The target is a dinitrogenase iron-molybdenum cofactor biosynthesis domain-containing protein from Thermocladium.

Target sequence: MRVAVFQSAIYVASLESARQIAVFEVGGEARQVQVLPNPALSAISTSMKGVIAMQKAIELGVDAVIVTRMGSECEKVARGRGVKVVTVKEGTRVSDALRGIH

Starting binder sequence: SNYFPEKYIRENADILYDAMVEIYRGKPDESEENLSPGVNKHIDEAVEKALAKDPNLDREKARKEFIKFLFEHKEEFLEQIKLSQ

Folding the sequences together gives this model.
């Protein structure tokens, strides 16, 4: 199972404001396989940030995304593409969020 | 009191990550007591952002808490930096 975590350092963050996307392979354990900049941060328009971030997650071929917040339009896009949306509370550590997934 | 809410660490986590990038690039003798000017610049930036949101924060306490957080999570940050190459 491939999971994209939208993160700022060790914390899960929102789809639009996270500094990085971390990709994990989750089985018995979670193994971090890639970390890349969140392209939402380079978006010219605030209204496009969510779409740009979600499109990158889809390109990465993940089965799920983990965020603290996502706009409803992006949530619909994710579900329409078969990507599970996992929303966690503000302040959740990436490691804790990954323990809750399976 | 000397209370320091974790939310200020969380809100400045990206700046603290940048401080760790400087530690990764720097010499191996970085420590909580002996930080390079580049590392100090990022820590001071985080302190100023926290004070801008809450001017009642203790500057020295905030600085100490940011440094403590940075070194407490040093290995996790370094792993993230290595994988971001």
């Amino acid at each position: 199972m491939r999971v994209a975590v939208f993160q700022s350092a060790i914390y899960v963050a929102s789809l639009e404001s996270a500094r990085q996307i971390a990709v994990f392979e989750v089985g018995g354990e979670a193994r971090q396989v890639q970390v890349l900049p969140n392209p939402a941060l380079s978006a010219i328009s605030t209204s496009m940030k969510g779409v740009i971030a979600m499109q990158k997650a889809i390109e990465l071929g993940v089965d799920a995304v983990i965020v603290t917040r996502m706009g409803s339009e992006c949530e619909k896009v994710a579900r329409g593409r078969g990507v599970k949306v996992v929303t966690v509370k503000e302040g959740t550590r990436v490691s804790d969020a990954l323990r809750g997934i399976h | 009191s000397n209370y320091f809410p974790e939310k200020y660490i969380r809100e400045n986590a990206d700046i603290l990550y940048d401080a760790m990038v400087e530690i990764y690039r720097g010499k191996p003798d970085e420590s909580e007591e002996n930080l390079s000017p580049g590392v100090n610049k990022h820590i001071d930036e985080a302190v100023e952002k926290a004070l801008a949101k809450d001017p009642n924060l203790d500057r020295e306490k905030a600085r100490k808490e940011f440094i403590k957080f940075l070194f407490e999570h040093k290995e996790e940050f370094l792993e993230q930096i290595k994988l971001s190459q």

Every structure and binding outcome here comes from computation, and none has been measured.

## Round 1

The R10->Q/D14->E/S84->L variant is predicted to bind less tightly than the starting design. In the starting binder, R10 on helix 1 rests against target Y11 and G91, D14 hydrogen-bonds to target S8 and R19, and S84 on helix 3 touches target V35. The variant cannot be placed reliably on the target, so its contacts are unknown and no single replacement can be blamed.

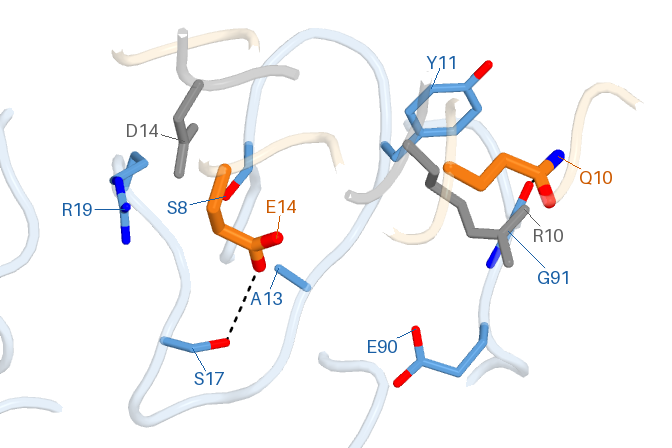
R10->Q and D14->E near target S8, Y11, R19, E90 and G91, with old side chains gray, new ones orange and target residues blue. Dashes in these pictures mark polar contacts in a single prediction; some don't hold up in repeat predictions, and the text doesn't count them.

## Round 2

R10->K/I43->L is predicted to be strongly unfavorable for binding. Lysine keeps the positive charge but lacks the flat guanidinium group, which may suit target Y11 better. Binder I43, on helix 2, has no steady target contact, though replacing it could affect the fold. With no dependable pose for the variant, both explanations remain open.

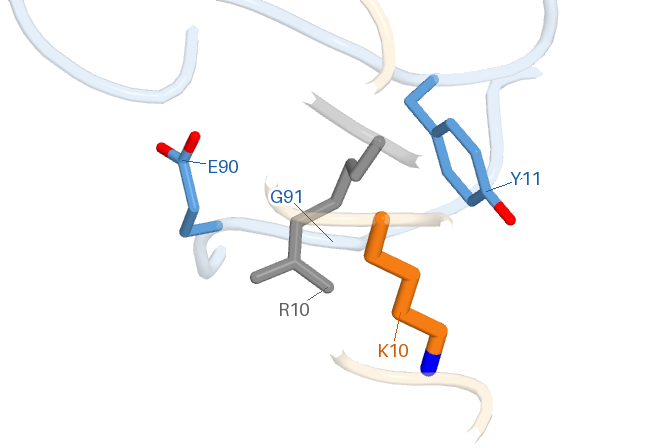
R10->K beside target Y11, E90 and G91.

## Round 3

Predicted affinity for the S31->T/E45->K variant stays about the same. Binder positions 31, in a loop, and 45, on helix 2, make no lasting target contact before or after, which probably explains why even a charge reversal matters little. The starting design remains the best so far.

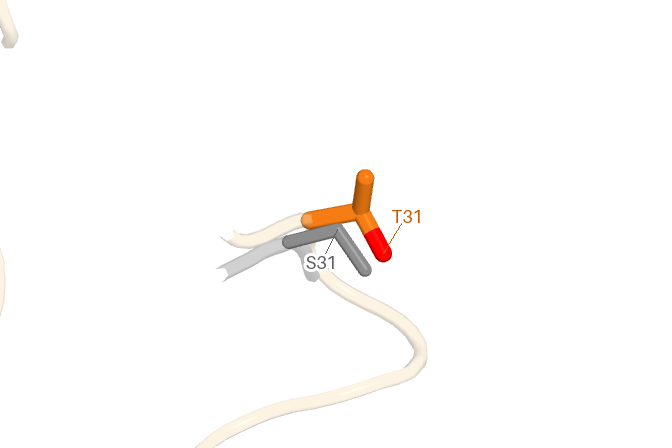
S31->T, with no target residue close enough to draw.

## Round 4

The H73->R variant is expected to bind less tightly than the best design so far. Binder H73, on helix 3, lies against target I10, and with arginine the binding geometry becomes uncertain. Since this is the only replacement, the loss belongs to it. A compact ring plausibly suits the hydrophobic isoleucine better than a long, charged chain does.

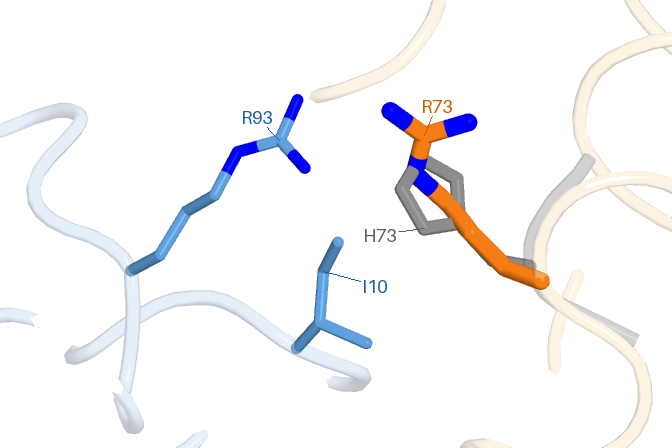
H73->R with target I10 and R93.

## Round 5

R10->W/D14->R/D18->Y is expected to be very unfavorable for binding. Binder D14 and D18 both meet target R19, the latter through a salt bridge. The variant removes both negative charges, puts a positive one near that arginine, and adds a bulky ring at position 10. Repulsion is a reasonable suspect, but no reliable pose emerges to check it.

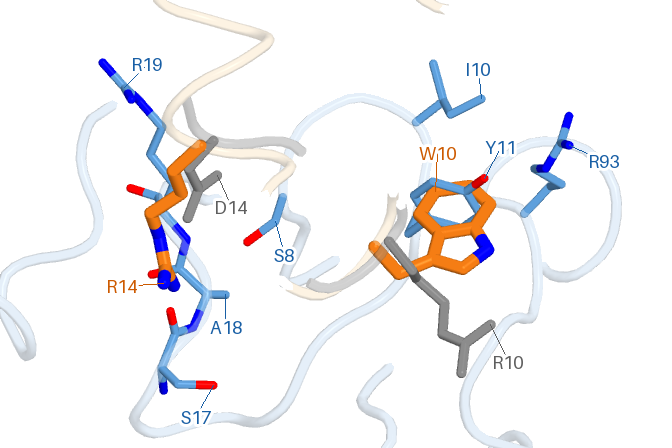
R10->W and D14->R, laid onto the earlier design's pose, with target residues including S8, Y11 and R19.

## Round 6

Predicted affinity for the E6->N/A13->Q/Y17->F variant drops sharply, and its placement is uncertain. On helix 1, E6 originally hydrogen-bonds to target Y11 and forms a salt bridge with target R93, while A13 sits against the same tyrosine. Binder Y17 covers target A9 and R19 and hydrogen-bonds to target Q20. The variant removes a charge, enlarges a small side chain and deletes a hydroxyl, and these effects cannot be separated here.

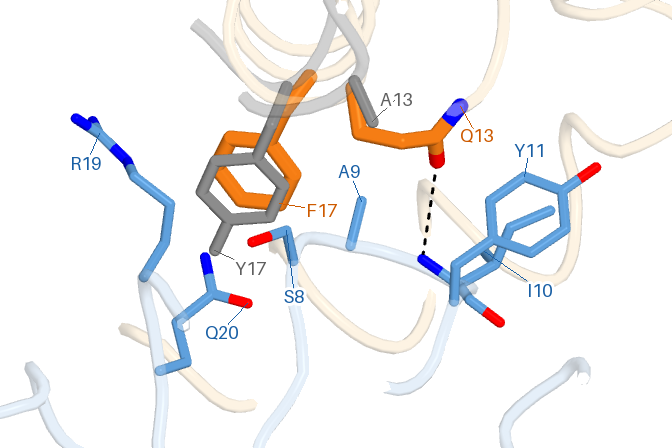
A13->Q and Y17->F near target S8, A9, I10, Y11, R19 and Q20.

## Round 7

The R10->Y/M20->A/K64->E variant is predicted to bind more tightly than the best design so far. Binder Y10 keeps the contacts with target Y11 and G91 and also reaches target E90. Nearby, binder I9 now meets target Y11, A13 shifts from that tyrosine to target S8, F69 gains target A9, and D14 loses its hydrogen bond to S8.

The new ring may offer a broader surface to this target patch. Binder positions 20 and 64 stay off the interface but could act through the fold, so tyrosine cannot take sole credit. All three replacements carry forward.

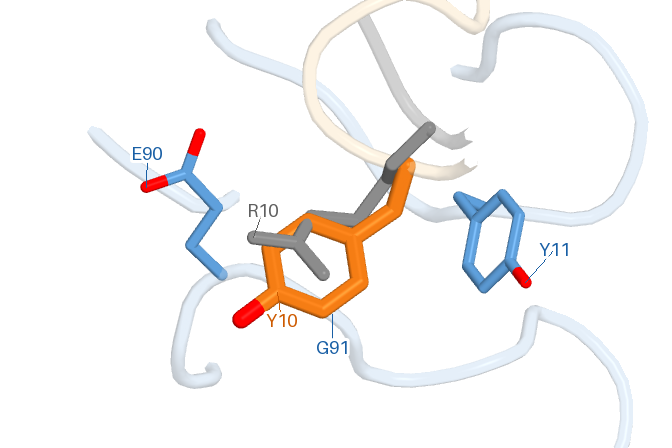
R10->Y against target Y11, E90 and G91.

## Round 8

E6->L is predicted to be strongly unfavorable for binding. Binder E6 lies against target Y11, hydrogen-bonds to it and pairs with target R93. Leucine can supply neither polar interaction, and the variant has no trustworthy pose. This single replacement suggests that hydrophobic bulk cannot stand in for the carboxylate.

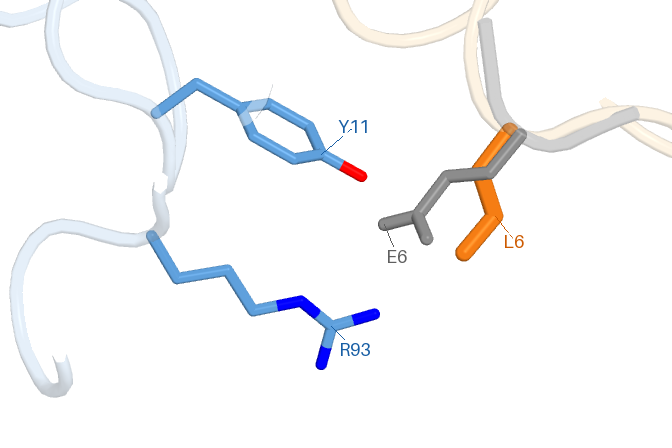
E6->L, laid onto the earlier design's pose, beside target Y11 and R93.

## Round 9

Predicted affinity for the Y17->G/H73->E/E76->D variant falls steeply. Glycine removes the ring that covers target A9, R19 and Q20, and it tends to destabilize helices. Binder H73 and E76 both touch target I10, and their replacements bring a new charge and a shorter chain. Lost packing is a plausible cause, although the variant's position on the target is unresolved.

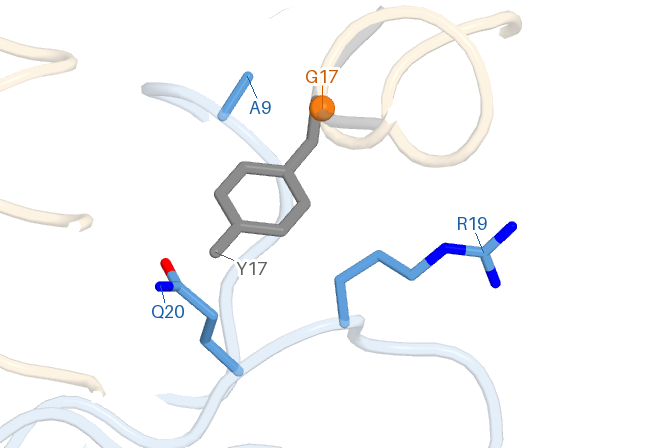
Y17->G, laid onto the earlier design's pose, with target A9, R19 and Q20.

## Round 10

The F69->H/L83->F variant is predicted to bind far less tightly than the best design so far. On helix 3, F69 spans target A9, I10 and Y11, while L83 meets target Q32 and V35. Histidine may be too polar for the first patch, or phenylalanine too bulky for the second. The modelled complex is too uncertain to tell.

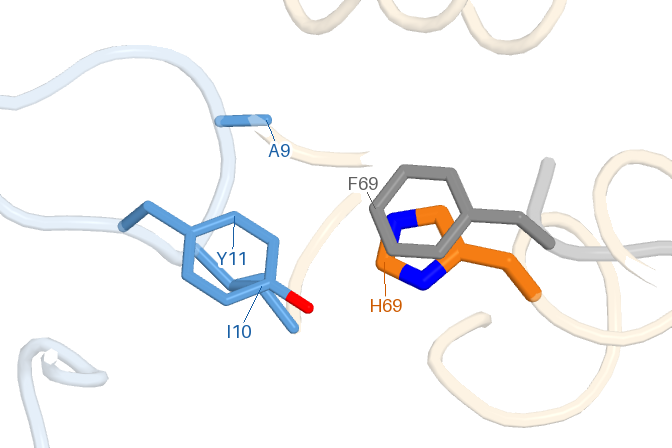
F69->H beside target A9, I10 and Y11.

## Round 11

I9->M/E76->L/Q80->L is expected to be highly unfavorable for binding. Beforehand, binder I9 touches target Y11, E76 touches target I10, and Q80 hydrogen-bonds to the backbone of target A9. A leucine side chain cannot make that bond, and the variant finds no convincing pose. The responsible replacement is unknown, but added hydrophobicity evidently does not guarantee a better prediction.

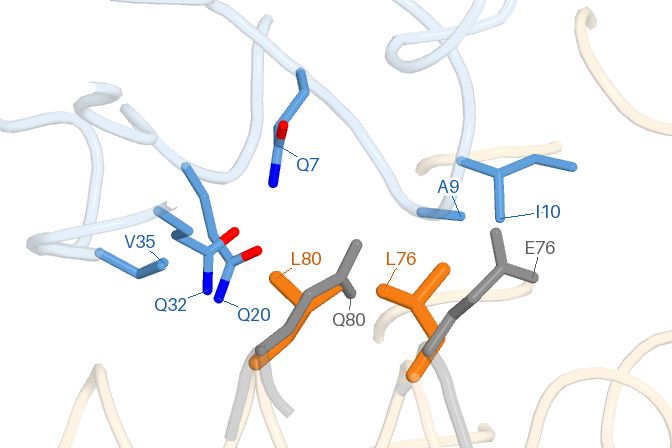
E76->L and Q80->L near target A9, I10, Q20, Q32 and V35.

## Round 12

Predicted affinity for the E6->Q/Y10->V variant goes down. Binder Q6 only grazes target Y11, without the hydrogen bond or the salt bridge to target R93. Binder V10 still meets target Y11 and G91 but no longer reaches E90, and binder I9 loses its contact with Y11. Both the missing charge and the smaller side chain probably loosen this end of helix 1.

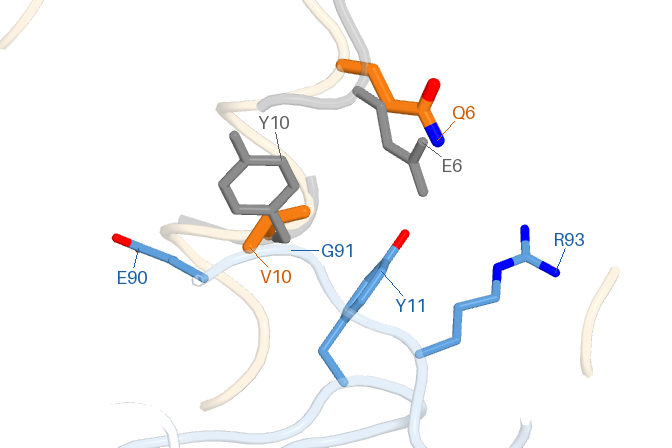
E6->Q and Y10->V with target Y11, E90, G91 and R93.

## Round 13

The Y17->F/L83->M variant is expected to bind more tightly than the best design so far. Binder F17 still covers target A9, R19 and Q20, though the hydroxyl's bond to Q20 is gone. Binder M83 keeps the contacts with target Q32 and V35, and binder Q80 gains a backbone hydrogen bond with target Q20.

Position 17 thus appears to need its ring more than its hydroxyl, which points toward E6->N or A13->Q as the trouble in round 6. The present gain cannot be assigned to either Y17->F or L83->M alone, and both carry forward.

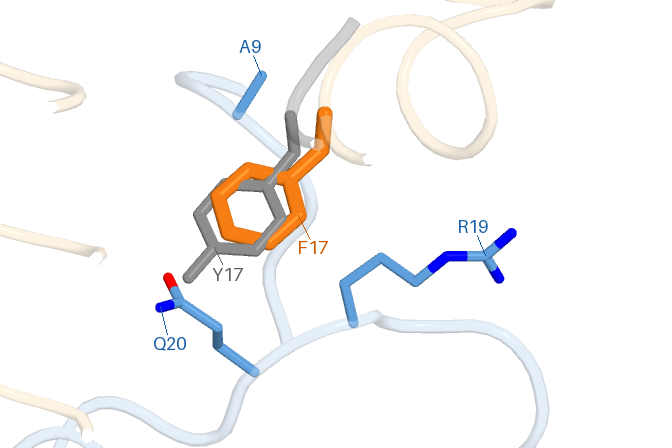
Y17->F against target A9, R19 and Q20.

## Round 14

F77->L is predicted to be strongly favorable for binding. On helix 3, leucine touches target A9 just as phenylalanine did, but its neighbors rearrange. Binder Q80 trades its hydrogen bond to the backbone of target A9 for one to target Q32, S84 gains target L36, and M83 loses Q32. The smaller side chain may let the helix settle better against the target's strands. This replacement carries forward.

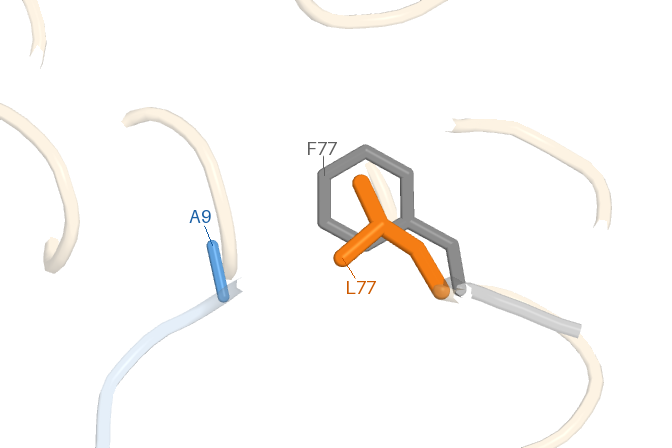
F77->L beside target A9.

## Round 15

Predicted affinity for the E6->D/D18->A/S84->G variant drops a long way. Aspartate keeps the charge at binder position 6 but holds no steady target contact, probably because it is too short. Binder A18 loses the salt bridge and only brushes target R19, while G84 skims target Q20, V35 and P37 in place of serine's packing against V35 and L36. Binder Q80 switches from target Q32 back to A9, and E76 regains target I10, apparently without making up the loss.

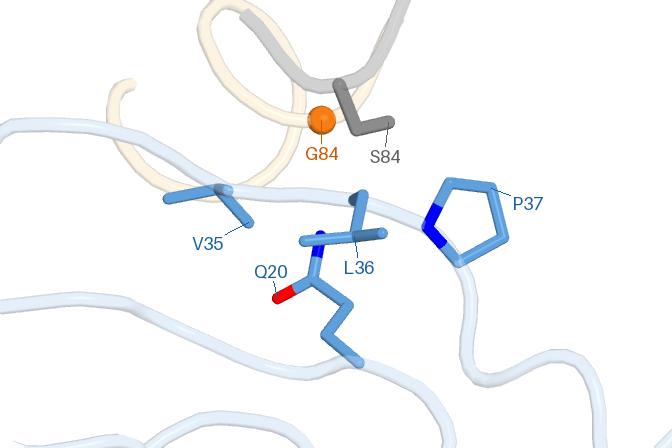
S84->G near target Q20, V35, L36 and P37.

## Round 16

The E6->D/S84->P variant is predicted to bind much less tightly than the best design so far. Again binder D6 loses hold of target Y11 and R93. Proline, which fits helices poorly, leaves position 84 with only a faint touch on target V35. Binder Q80 loses its bond to target Q32, while it and E76 gain contacts with target A9 and I10, respectively. The large predicted loss recurs with D18 intact, but aspartate and proline remain untested separately.

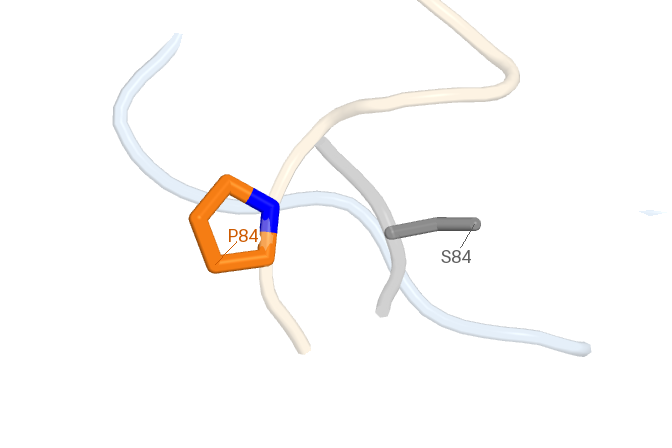
S84->P, with the old binder laid onto the new pose and no target residue close enough to draw.

## What the predictions favor

The best design overall comes from round 14 and carries R10->Y/Y17->F/M20->A/K64->E/F77->L/L83->M. Its modelled interface is confident, and it is predicted to bind far better than the starting design.

Final binder sequence: SNYFPEKYIYENADILFDAAVEIYRGKPDESEENLSPGVNKHIDEAVEKALAKDPNLDREKAREEFIKFLFEHKEELLEQIKMSQ

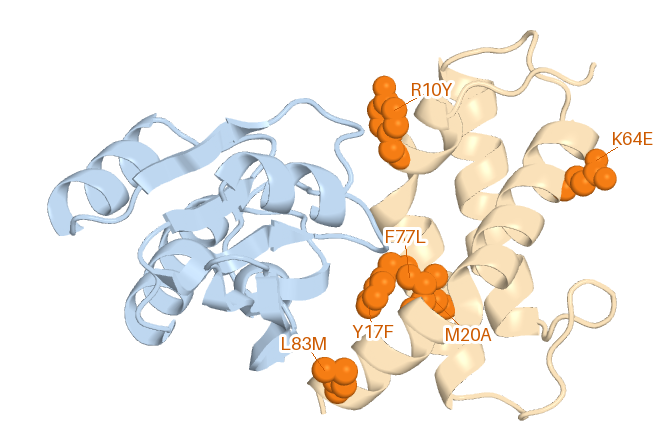
The final complex, with the target pale blue, the binder pale orange and side chains that differ from the start as orange spheres.

On helix 1, the predictions favor glutamate at position 6, with the charge and reach to engage target Y11 and R93. Every variant that replaces it fares worse, although only leucine is tried alone. They also favor I9 and Y10 around target Y11, an aromatic ring at 17 over target A9, R19 and Q20, and aspartates at 14 and 18 beside target R19. These preferences rest on combined replacements. Binder E11 lies near the like-charged target E90, a possible liability that remains untested.

On helix 3, the predictions favor F69 and H73 against the target loop from A9 to Y11, and most clearly leucine over phenylalanine at 77. The best design completes this face with Q80 hydrogen-bonding to target Q20 and Q32, and M83 and S84 against target V35. The predictions argue against arginine at 73 and, less directly, against glycine at 17, glycine or proline at 84, a positive charge facing target R19, and trading polar contacts for hydrophobic bulk.